Editing an antibody against carbon monoxide dehydrogenase

The target was carbon monoxide dehydrogenase from Alphaproteobacteria, possibly a single domain of it.

Target sequence: MPQIKQTFTVNHPRAIVWARFQDLPQVADCLPGASLADPVSAKHAGGRMTVKLGPVRADFTGTVDIDADEASYSGKITGSGIDKRHGSRAKGDIVYSLKETANGAATQVGVVVDYTLAGSLAQFARGGIVDAVADQICRDFATNLEAQLNAERERAVESAKDERRMDPAGTAVKPAPRRSNELNALGLIVSILRRKMQVLLGRA

Starting antibody Fv, with the heavy and light chains each numbered sequentially: VH: QVQLVESGGGLVQPGGSLRLSCAASGLTISDYFMNWVRQAPGKGLEWVSVIKPSGFTYYADSVKGRFTISRHNSKNTLYLEMNSLRPEDTAVYYCARNPDDFYFYFDVWGQGTTVTVSS VL: DIQLTQSPSSLSASVGDRVTITCQASQDLDGYSNWYQQKPGKAPKLLIYDDTNLHTGVPSRFSASGSGTDFTFTISSLQPEDIATYYCQHLDFIYNYQYTFGGGTKVEIK

Computed backbone of the complex, before any changes:
Amino acid sequence: MPQIKQTFTVNHPRAIVWARFQDLPQVADCLPGASLADPVSAKHAGGRMTVKLGPVRADFTGTVDIDADEASYSGKITGSGIDKRHGSRAKGDIVYSLKETANGAATQVGVVVDYTLAGSLAQFARGGIVDAVADQICRDFATNLEAQLNAERERAVESAKDERRMDPAGTAVKPAPRRSNELNALGLIVSILRRKMQVLLGRA
Amino acid sequence: QVQLVESGGGLVQPGGSLRLSCAASGLTISDYFMNWVRQAPGKGLEWVSVIKPSGFTYYADSVKGRFTISRHNSKNTLYLEMNSLRPEDTAVYYCARNPDDFYFYFDVWGQGTTVTVSS
Amino acid sequence: DIQLTQSPSSLSASVGDRVTITCQASQDLDGYSNWYQQKPGKAPKLLIYDDTNLHTGVPSRFSASGSGTDFTFTISSLQPEDIATYYCQHLDFIYNYQYTFGGGTKVEIK
Repeated sequence: MPQIKQTFTVNHPRAIVWARFQDLPQVADCLPGASLADPVSAKHAGGRMTVKLGPVRADFTGTVDIDADEASYSGKITGSGIDKRHGSRAKGDIVYSLKETANGAATQVGVVVDYTLAGSLAQFARGGIVDAVADQICRDFATNLEAQLNAERERAVESAKDERRMDPAGTAVKPAPRRSNELNALGLIVSILRRKMQVLLGRA
Repeated sequence: QVQLVESGGGLVQPGGSLRLSCAASGLTISDYFMNWVRQAPGKGLEWVSVIKPSGFTYYADSVKGRFTISRHNSKNTLYLEMNSLRPEDTAVYYCARNPDDFYFYFDVWGQGTTVTVSS
Repeated sequence: DIQLTQSPSSLSASVGDRVTITCQASQDLDGYSNWYQQKPGKAPKLLIYDDTNLHTGVPSRFSASGSGTDFTFTISSLQPEDIATYYCQHLDFIYNYQYTFGGGTKVEIK
């Protein structure tokens, strides 16, 4: 079973990063090209994801199930999906964990993905394309997440400053724009998440 | 030889409760998506619920909040706990398997057990 | 919710006739269709999976096709043992995690 391992750092405390990881709509905002279907819960999401893999546009429909463990600051995401146009199927298991760094000022995120890909899209796993896209997707996700959390922190600081000055004209912090050229790479992360759910976890 | 055998059906009054069982042999139920599918007298098939290998469950809207799917792995048995039963829940109840998490068709079915909800 | 409308609800045909059953989805499902046979008093039996594939042991007179919202199931030469009710089925990933069956088509011999 192919495996992807990624590590990145978010310059925010672990509790803040953990709380964000539990908010699926906001996590999905860091993954352009994704659309969630109702209902969305802490344990389940369904939806679509469009991914560009070189000359091929993959369009996955699928679901994920989420088992978060706050005591260990880790989670497990199990899922499967279909790209019928390319006769392809994916399943996978994603394990993520959060560790404190920089004396609690930052968070190291570790991600391990075990996946199975079948059908015509499986050829992209052989060429190293999936690994390269996964690297870019993790960098872009980390960048988007950092920007999202930074913007929230800046809004909180401006609100507190405005309150102190008795002038409520606080300035809305401009949301960090998502890069459109990165939508294809970020879209593949969601496809990989849908493909990487390990059925074997139900066997334990 | 793969086999699913349902039991626990019977006559129950509206508002009552009943627990169905599906004993499996020749397969390990925790490896598969295991389902309940029902068929009212003279009517078509209606999917009821699924439990995934991960333990996550899904329900048809018609039964959400009233029915609970579960399994006991060491007994290799699937369950459907039915509460607040209504006359429209009257049906033959089948357990059914998806072959693995790549495929969403039902390749193995039990013989069914009959539930009748009436006064 | 996704609805599957199966047509006709019943039909009668002679041995050797070509029989066609249609299944129409209320919207494009993106998933695969599957087809089942159910004889009176028996559990359903899988015939065709993933739009077009014959399940093991299923005679080649059975076939299916379709795309988008319209799917077709065909018996090329009806046999006496094909008296049954036939169902189409899909899984809806988009709106709910729901397996949906068509209403069924009862096939009889004249």

Every structure and binding effect described here was inferred by computation, and none was measured.

The first mutant, with heavy S54R and heavy F102M, was predicted to outbind the starting design by a wide margin. In CDR-H2, heavy S54 had only grazed target D65. The longer arginine lay against target T78 and formed a salt bridge with target D93, though it also came near the like charge of target K76. In CDR-H3, heavy F102 had rested on target R89, A90, K91 and A118. The flexible methionine kept to the R89 to K91 stretch, exchanged A118 for T116, and made a backbone hydrogen bond to R89. Heavy F56 also picked up target D67. Either edit could have supplied the gain, and both were carried forward in what became the working design.

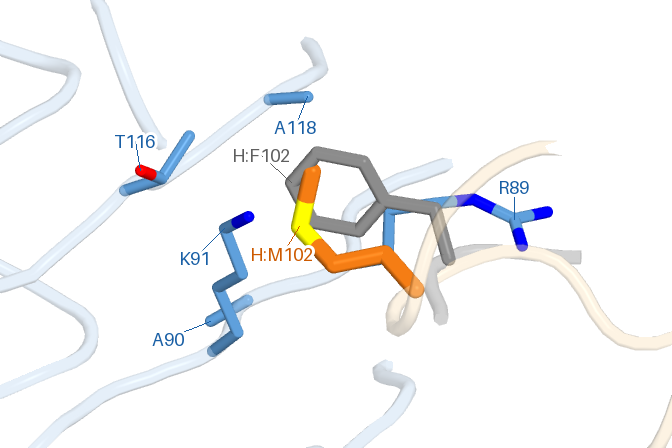
Heavy F102M beside target R89, A90, K91, T116 and A118, with the old side chain in gray, the new one in orange and the target residues in blue. Only one of the repeated predictions is pictured each time, with dashes for its possible hydrogen bonds; the text follows the consensus of the predictions, so the two can differ.

In the next mutant, light D30N left predicted binding about where it was. The aspartate, in CDR-L1, had formed a salt bridge with target R48. Asparagine is similar in size but uncharged, and it gave up that bridge while making a hydrogen bond to target T61. One polar interaction seemed to have roughly paid for the other. The working design kept light D30.

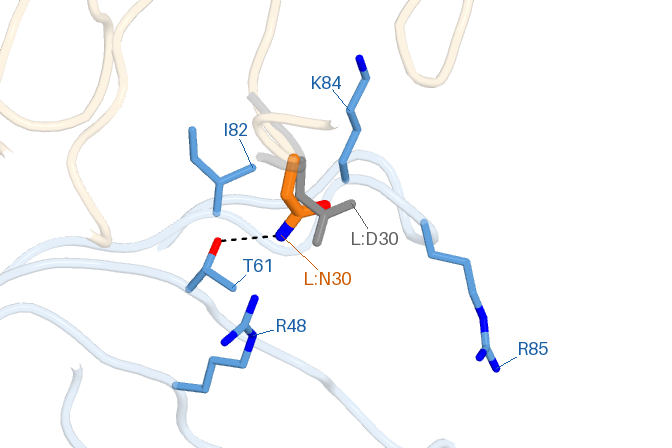
Light D30N near target R48 and T61.

The heavy F56V mutant was predicted to bind the target much more weakly. The phenylalanine in CDR-H2 had lain across target D65, I66 and D67, and with valine there the antibody could no longer be placed reliably on the target. A flat ring can cover a stretch of strand that a short, branched side chain cannot, so lost surface contact was a plausible cause. The edit was dropped.

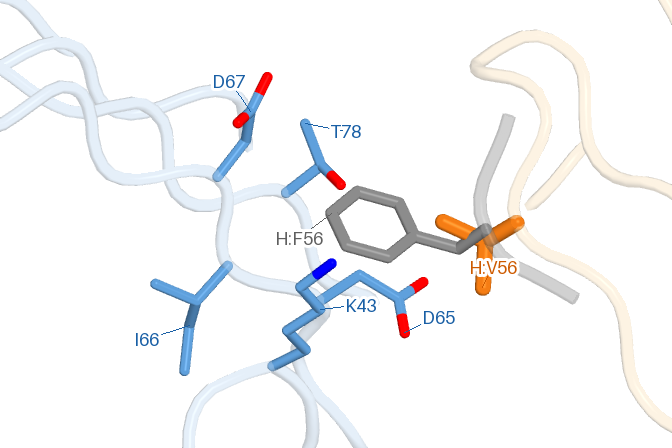
Heavy F56V near target D65, I66, D67 and T78.

Given heavy K52R and light D30L together, the model expected greatly diminished binding. Heavy K52, in CDR-H2, had leaned on target D65 and formed a salt bridge with it, while light D30 had paired with target R48. The mutant had no dependable modelled arrangement from which to read new contacts. Arginine keeps lysine's charge but has a bulkier tip that may not have fitted, and leucine offers neither a charge nor a hydrogen-bonding side chain. The blame could not be divided, and neither edit was kept.

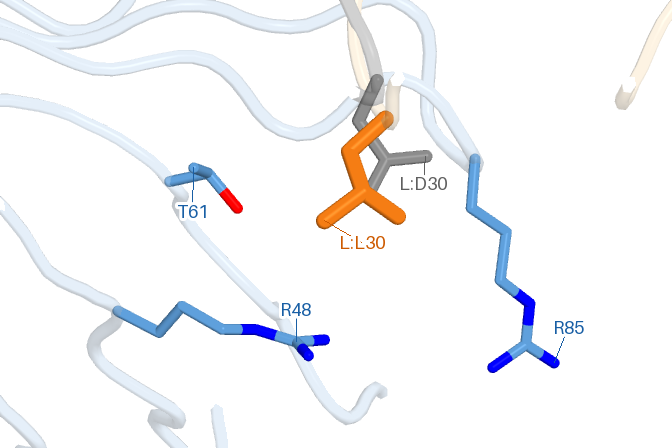
Light D30L near target R48, T61 and R85.

The mutant with light D30E was predicted to outbind the working design. Glutamate held the salt bridge to target R48 and added a hydrogen bond to target T61. Aspartate had made only the bridge and asparagine only the hydrogen bond, so the extra methylene apparently let the acidic group reach both partners. Light E30 joined the working design.

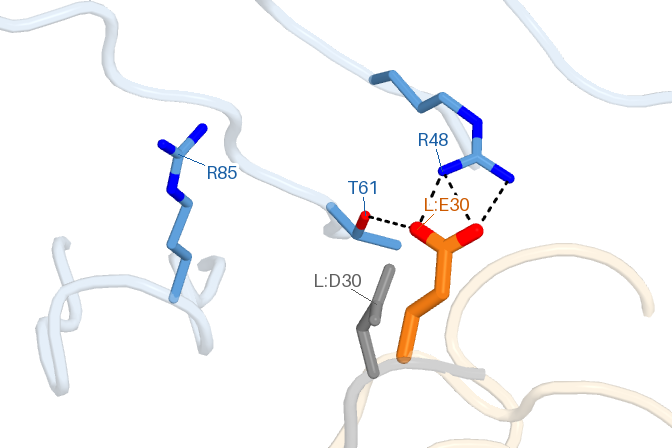
Light D30E near target R48, T61 and R85.

In the following mutant, heavy F56T and heavy Y103N sharply reduced predicted binding. Heavy F56 had covered target D65 through D67, and heavy Y103, in CDR-H3, had rested against target R89. Both rings gave way to small polar side chains, and the position of the antibody became uncertain. The result echoed heavy F56V, but it could not show how much the tyrosine mattered by itself. Both edits were discarded.

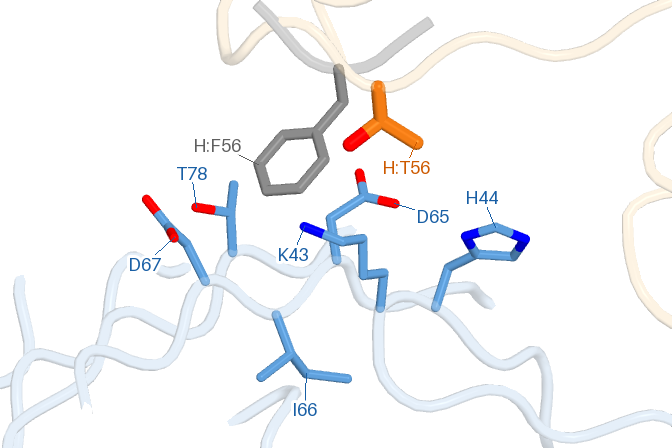
Heavy F56T near target H44, D65, I66 and D67.

All told, the heavy Y58H mutant was expected to bind about as well as the working design. The CDR-H2 tyrosine had touched target H44 and D65 and hydrogen-bonded to both. Histidine still lay against H44 and kept the hydrogen bond to D65, but lost the one to H44. A smaller polar ring appeared to be enough here. With no clear gain, the working design stayed as it was.

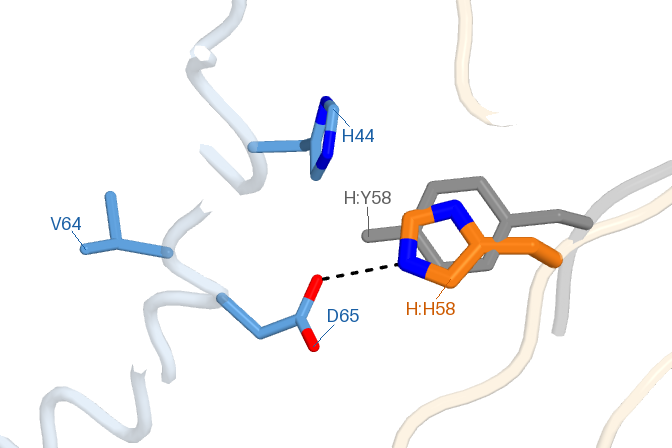
Heavy Y58H near target H44, V64 and D65.

With heavy D100S and light Y95I, the model expected far weaker binding. Heavy D100, in CDR-H3, had made only glancing contact with target K91, and light Y95, in CDR-L3, had just brushed target A37, D38 and P39. Even so, the mutant yielded no trustworthy complex. Such faint contacts did not explain so large an effect. Removing a negative charge near K91 or disturbing a loop's shape might have contributed. Neither edit was retained.

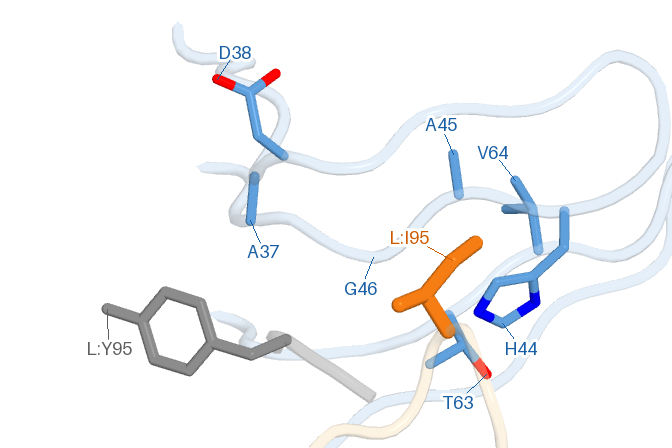
Light Y95I, laid onto the earlier design's pose, near target A37, D38 and H44.

The mutant with light Y32F and light Y95R was predicted to underperform the working design. In CDR-L1, phenylalanine sat against target I82, K84 and R89, just as light Y32 had. Light R95 skimmed target D38 and P39 and lost the tyrosine's faint touch on A37. The contacts changed too little to account for the decline, which could have come from the missing hydroxyl, the new positive charge or both. The pair was set aside.

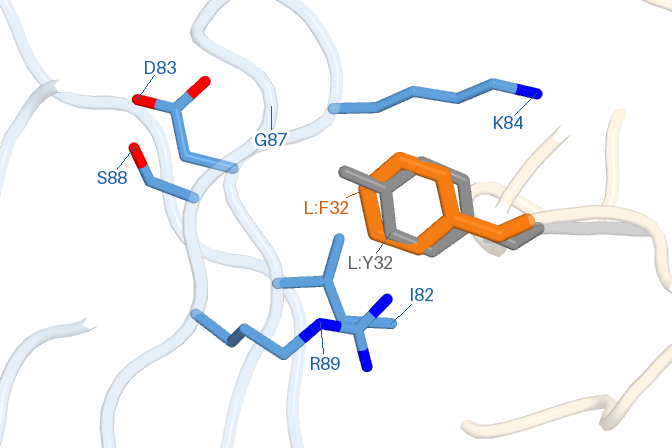
Light Y32F near target I82, K84 and R89.

In the next mutant, heavy R54S and heavy M102F restored the starting residues at those positions and greatly reduced predicted binding. Serine touched target T78, as arginine had, and avoided the like charge of target K76. Heavy F102 retained the methionine's contacts with target R89, A90, K91 and T116, including the backbone hydrogen bond, and added A118. These contacts did not explain the loss, and they showed that the backbone bond was not peculiar to methionine. The bridge from heavy R54 to target D93 was also absent from this model of the working design, making it an uncertain explanation for the earlier gain. The reversal supported heavy R54 and M102 as a pair without separating them, and both stayed.

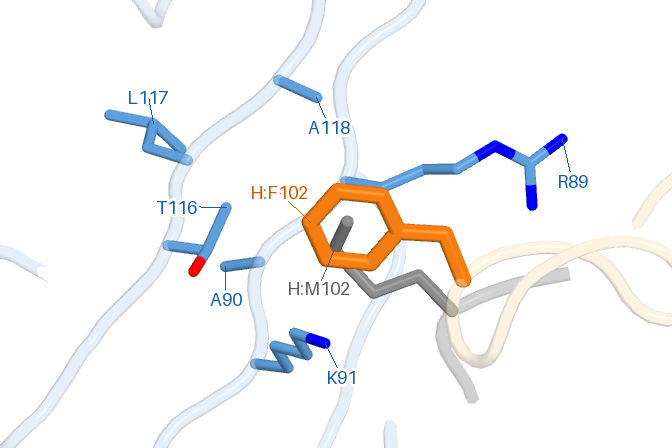
Heavy M102F near target R89, A90, K91, T116 and A118.

The mutant combining heavy P53T and heavy Y58H was predicted to bind the target more strongly. Neither proline nor threonine at heavy position 53, in CDR-H2, made lasting contact with the target. Heavy H58 again lay against target H44 and hydrogen-bonded to target D65, losing the tyrosine's hydrogen bond to H44. Nearby, heavy F56 gained contact with target T78, and heavy R54 was no longer close to target K76. Because heavy Y58H alone had been neutral in the same working design, the gain pointed to heavy P53T, by itself or in concert with the histidine. Proline restricts the backbone, and replacing it may have let the loop settle more favorably. Both edits were carried forward.

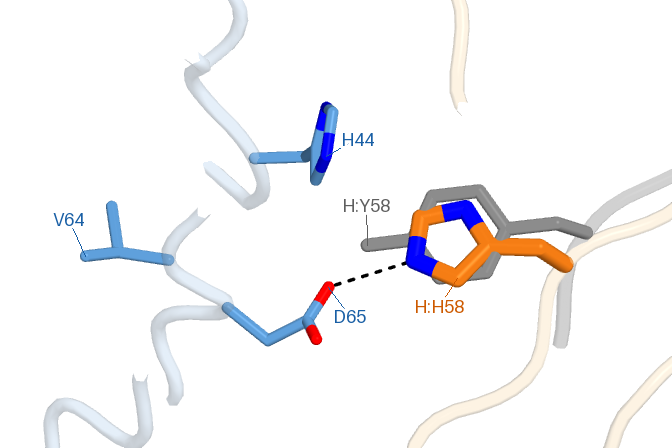
Heavy Y58H near target H44, V64 and D65.

Given heavy F56T on its own, the model expected diminished binding. The ring had by now spanned target D65, I66, D67 and T78, whereas threonine reached only D65. Heavy D101, in CDR-H3, gained a backbone hydrogen bond to target S80, which evidently did not compensate. The loss was milder than in the earlier mutants at this position, but all of them fitted the idea that a broad side chain was needed to cover this patch. Heavy F56 remained.

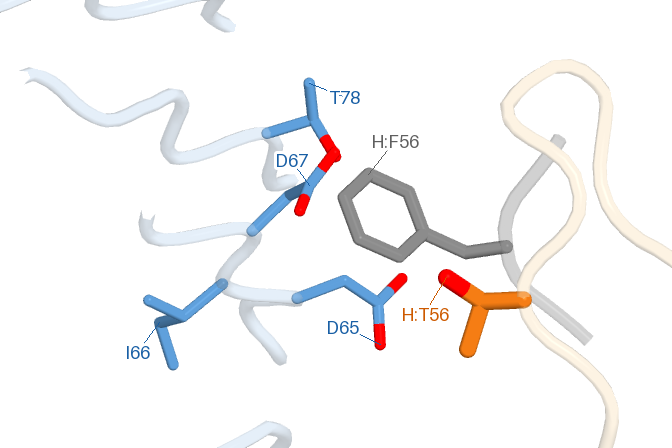
Heavy F56T near target D65, I66, D67 and T78.

The mutant with heavy D100Y and heavy Y103W was predicted to fall far short of the working design. Heavy D100 had by this point formed a salt bridge with target K91, and heavy Y103 still lay against target R89. No convincing placement emerged for the mutant. Tyrosine removed the charge facing K91, and both edits added bulk to CDR-H3, so lost attraction and crowding were each plausible. Neither edit was adopted.

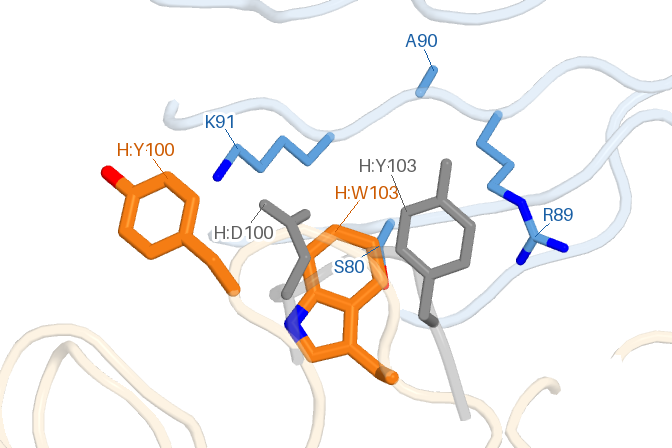
Heavy Y103W and heavy D100Y, laid onto the earlier design's pose, near target S80, R89, A90 and K91.

In another mutant, light Y32W and light D51N reduced predicted binding. Tryptophan kept the tyrosine's contacts with target I82, K84 and R89 and extended to G87. In CDR-L2, light D51 had formed a salt bridge with target K84, while the neutral asparagine found no steady partner. The broken bridge was the most visible cost, although the larger ring could not be cleared of blame. The working design was unchanged.

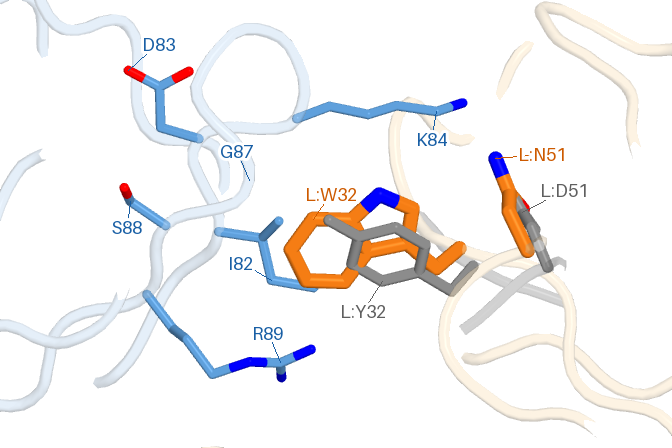
Light Y32W and light D51N near target I82, K84, G87 and R89.

The light Y95R mutant was expected to bind much like the working design. The tyrosine had rested on target A37, whereas arginine only grazed target D38 and P39, forming no salt bridge with the aspartate. Light E30 settled against target T61 and light I94 against target G47, perhaps offsetting the loss. This tolerance suggested that light Y32F had caused the decline when the two edits were paired, though the working design had changed since then. Light Y95 was kept.

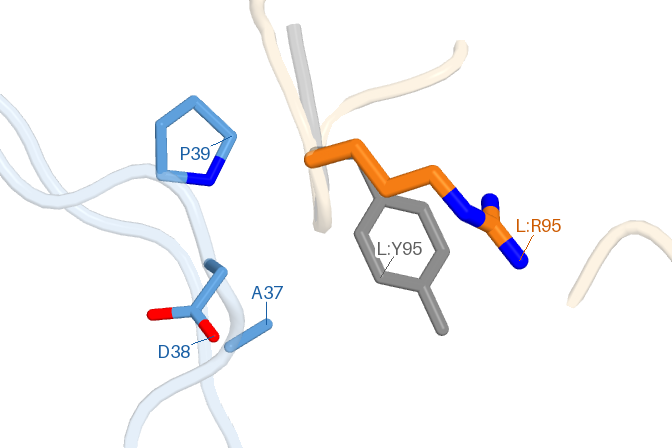
Light Y95R near target A37, D38 and P39.

The best design overall carried heavy P53T, S54R, Y58H and F102M together with light D30E. It was predicted to bind far better than the starting design, and its interface was modelled with confidence.

Final sequence: VH: QVQLVESGGGLVQPGGSLRLSCAASGLTISDYFMNWVRQAPGKGLEWVSVIKTRGFTHYADSVKGRFTISRHNSKNTLYLEMNSLRPEDTAVYYCARNPDDMYFYFDVWGQGTTVTVSS VL: DIQLTQSPSSLSASVGDRVTITCQASQDLEGYSNWYQQKPGKAPKLLIYDDTNLHTGVPSRFSASGSGTDFTFTISSLQPEDIATYYCQHLDFIYNYQYTFGGGTKVEIK

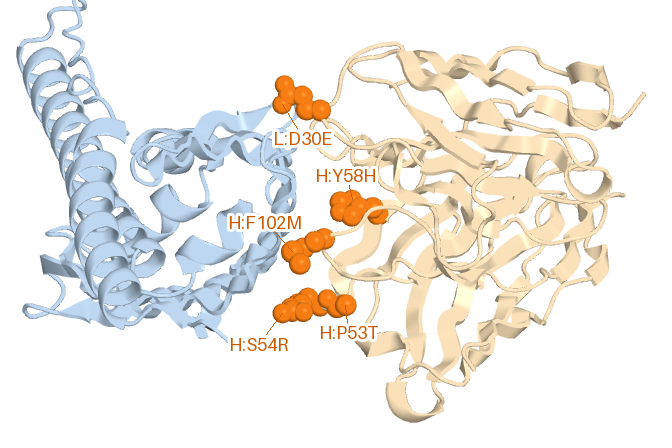
The final complex, with the target in pale blue, the antibody in pale orange and the side chains that differ from the start as orange spheres.

Taken together, the predictions favored acidic side chains facing the target's basic ones: light E30 at R48, light D51 at K84, light D50 at R89, and heavy D100 and D101 at K91. The clearest case was light position 30, where glutamate was long enough to reach target T61 as well. In the other direction, heavy K52 and R54 paired with target D65 and D93 in the final model.

The predictions also favored a broad ring at heavy 56, covering target D65 through D67 and T78, and tyrosines at heavy 103 and light 32 beside target R89, though those tyrosines were changed only alongside other edits. Heavy R54 and M102 were favored as a pair, and heavy T53 in the company of H58. Light F93, I94 and Y97 covered the target strand from T61 to T63 but were never varied. There was room for histidine or tyrosine at heavy 58, and for arginine or tyrosine at light 95.

The predictions argued most directly against a small side chain at heavy 56. On the weaker evidence of paired edits, they also discouraged removing the acids at heavy 100 and light 51, putting leucine at light 30, exchanging heavy K52 for arginine, and shrinking or enlarging heavy Y103.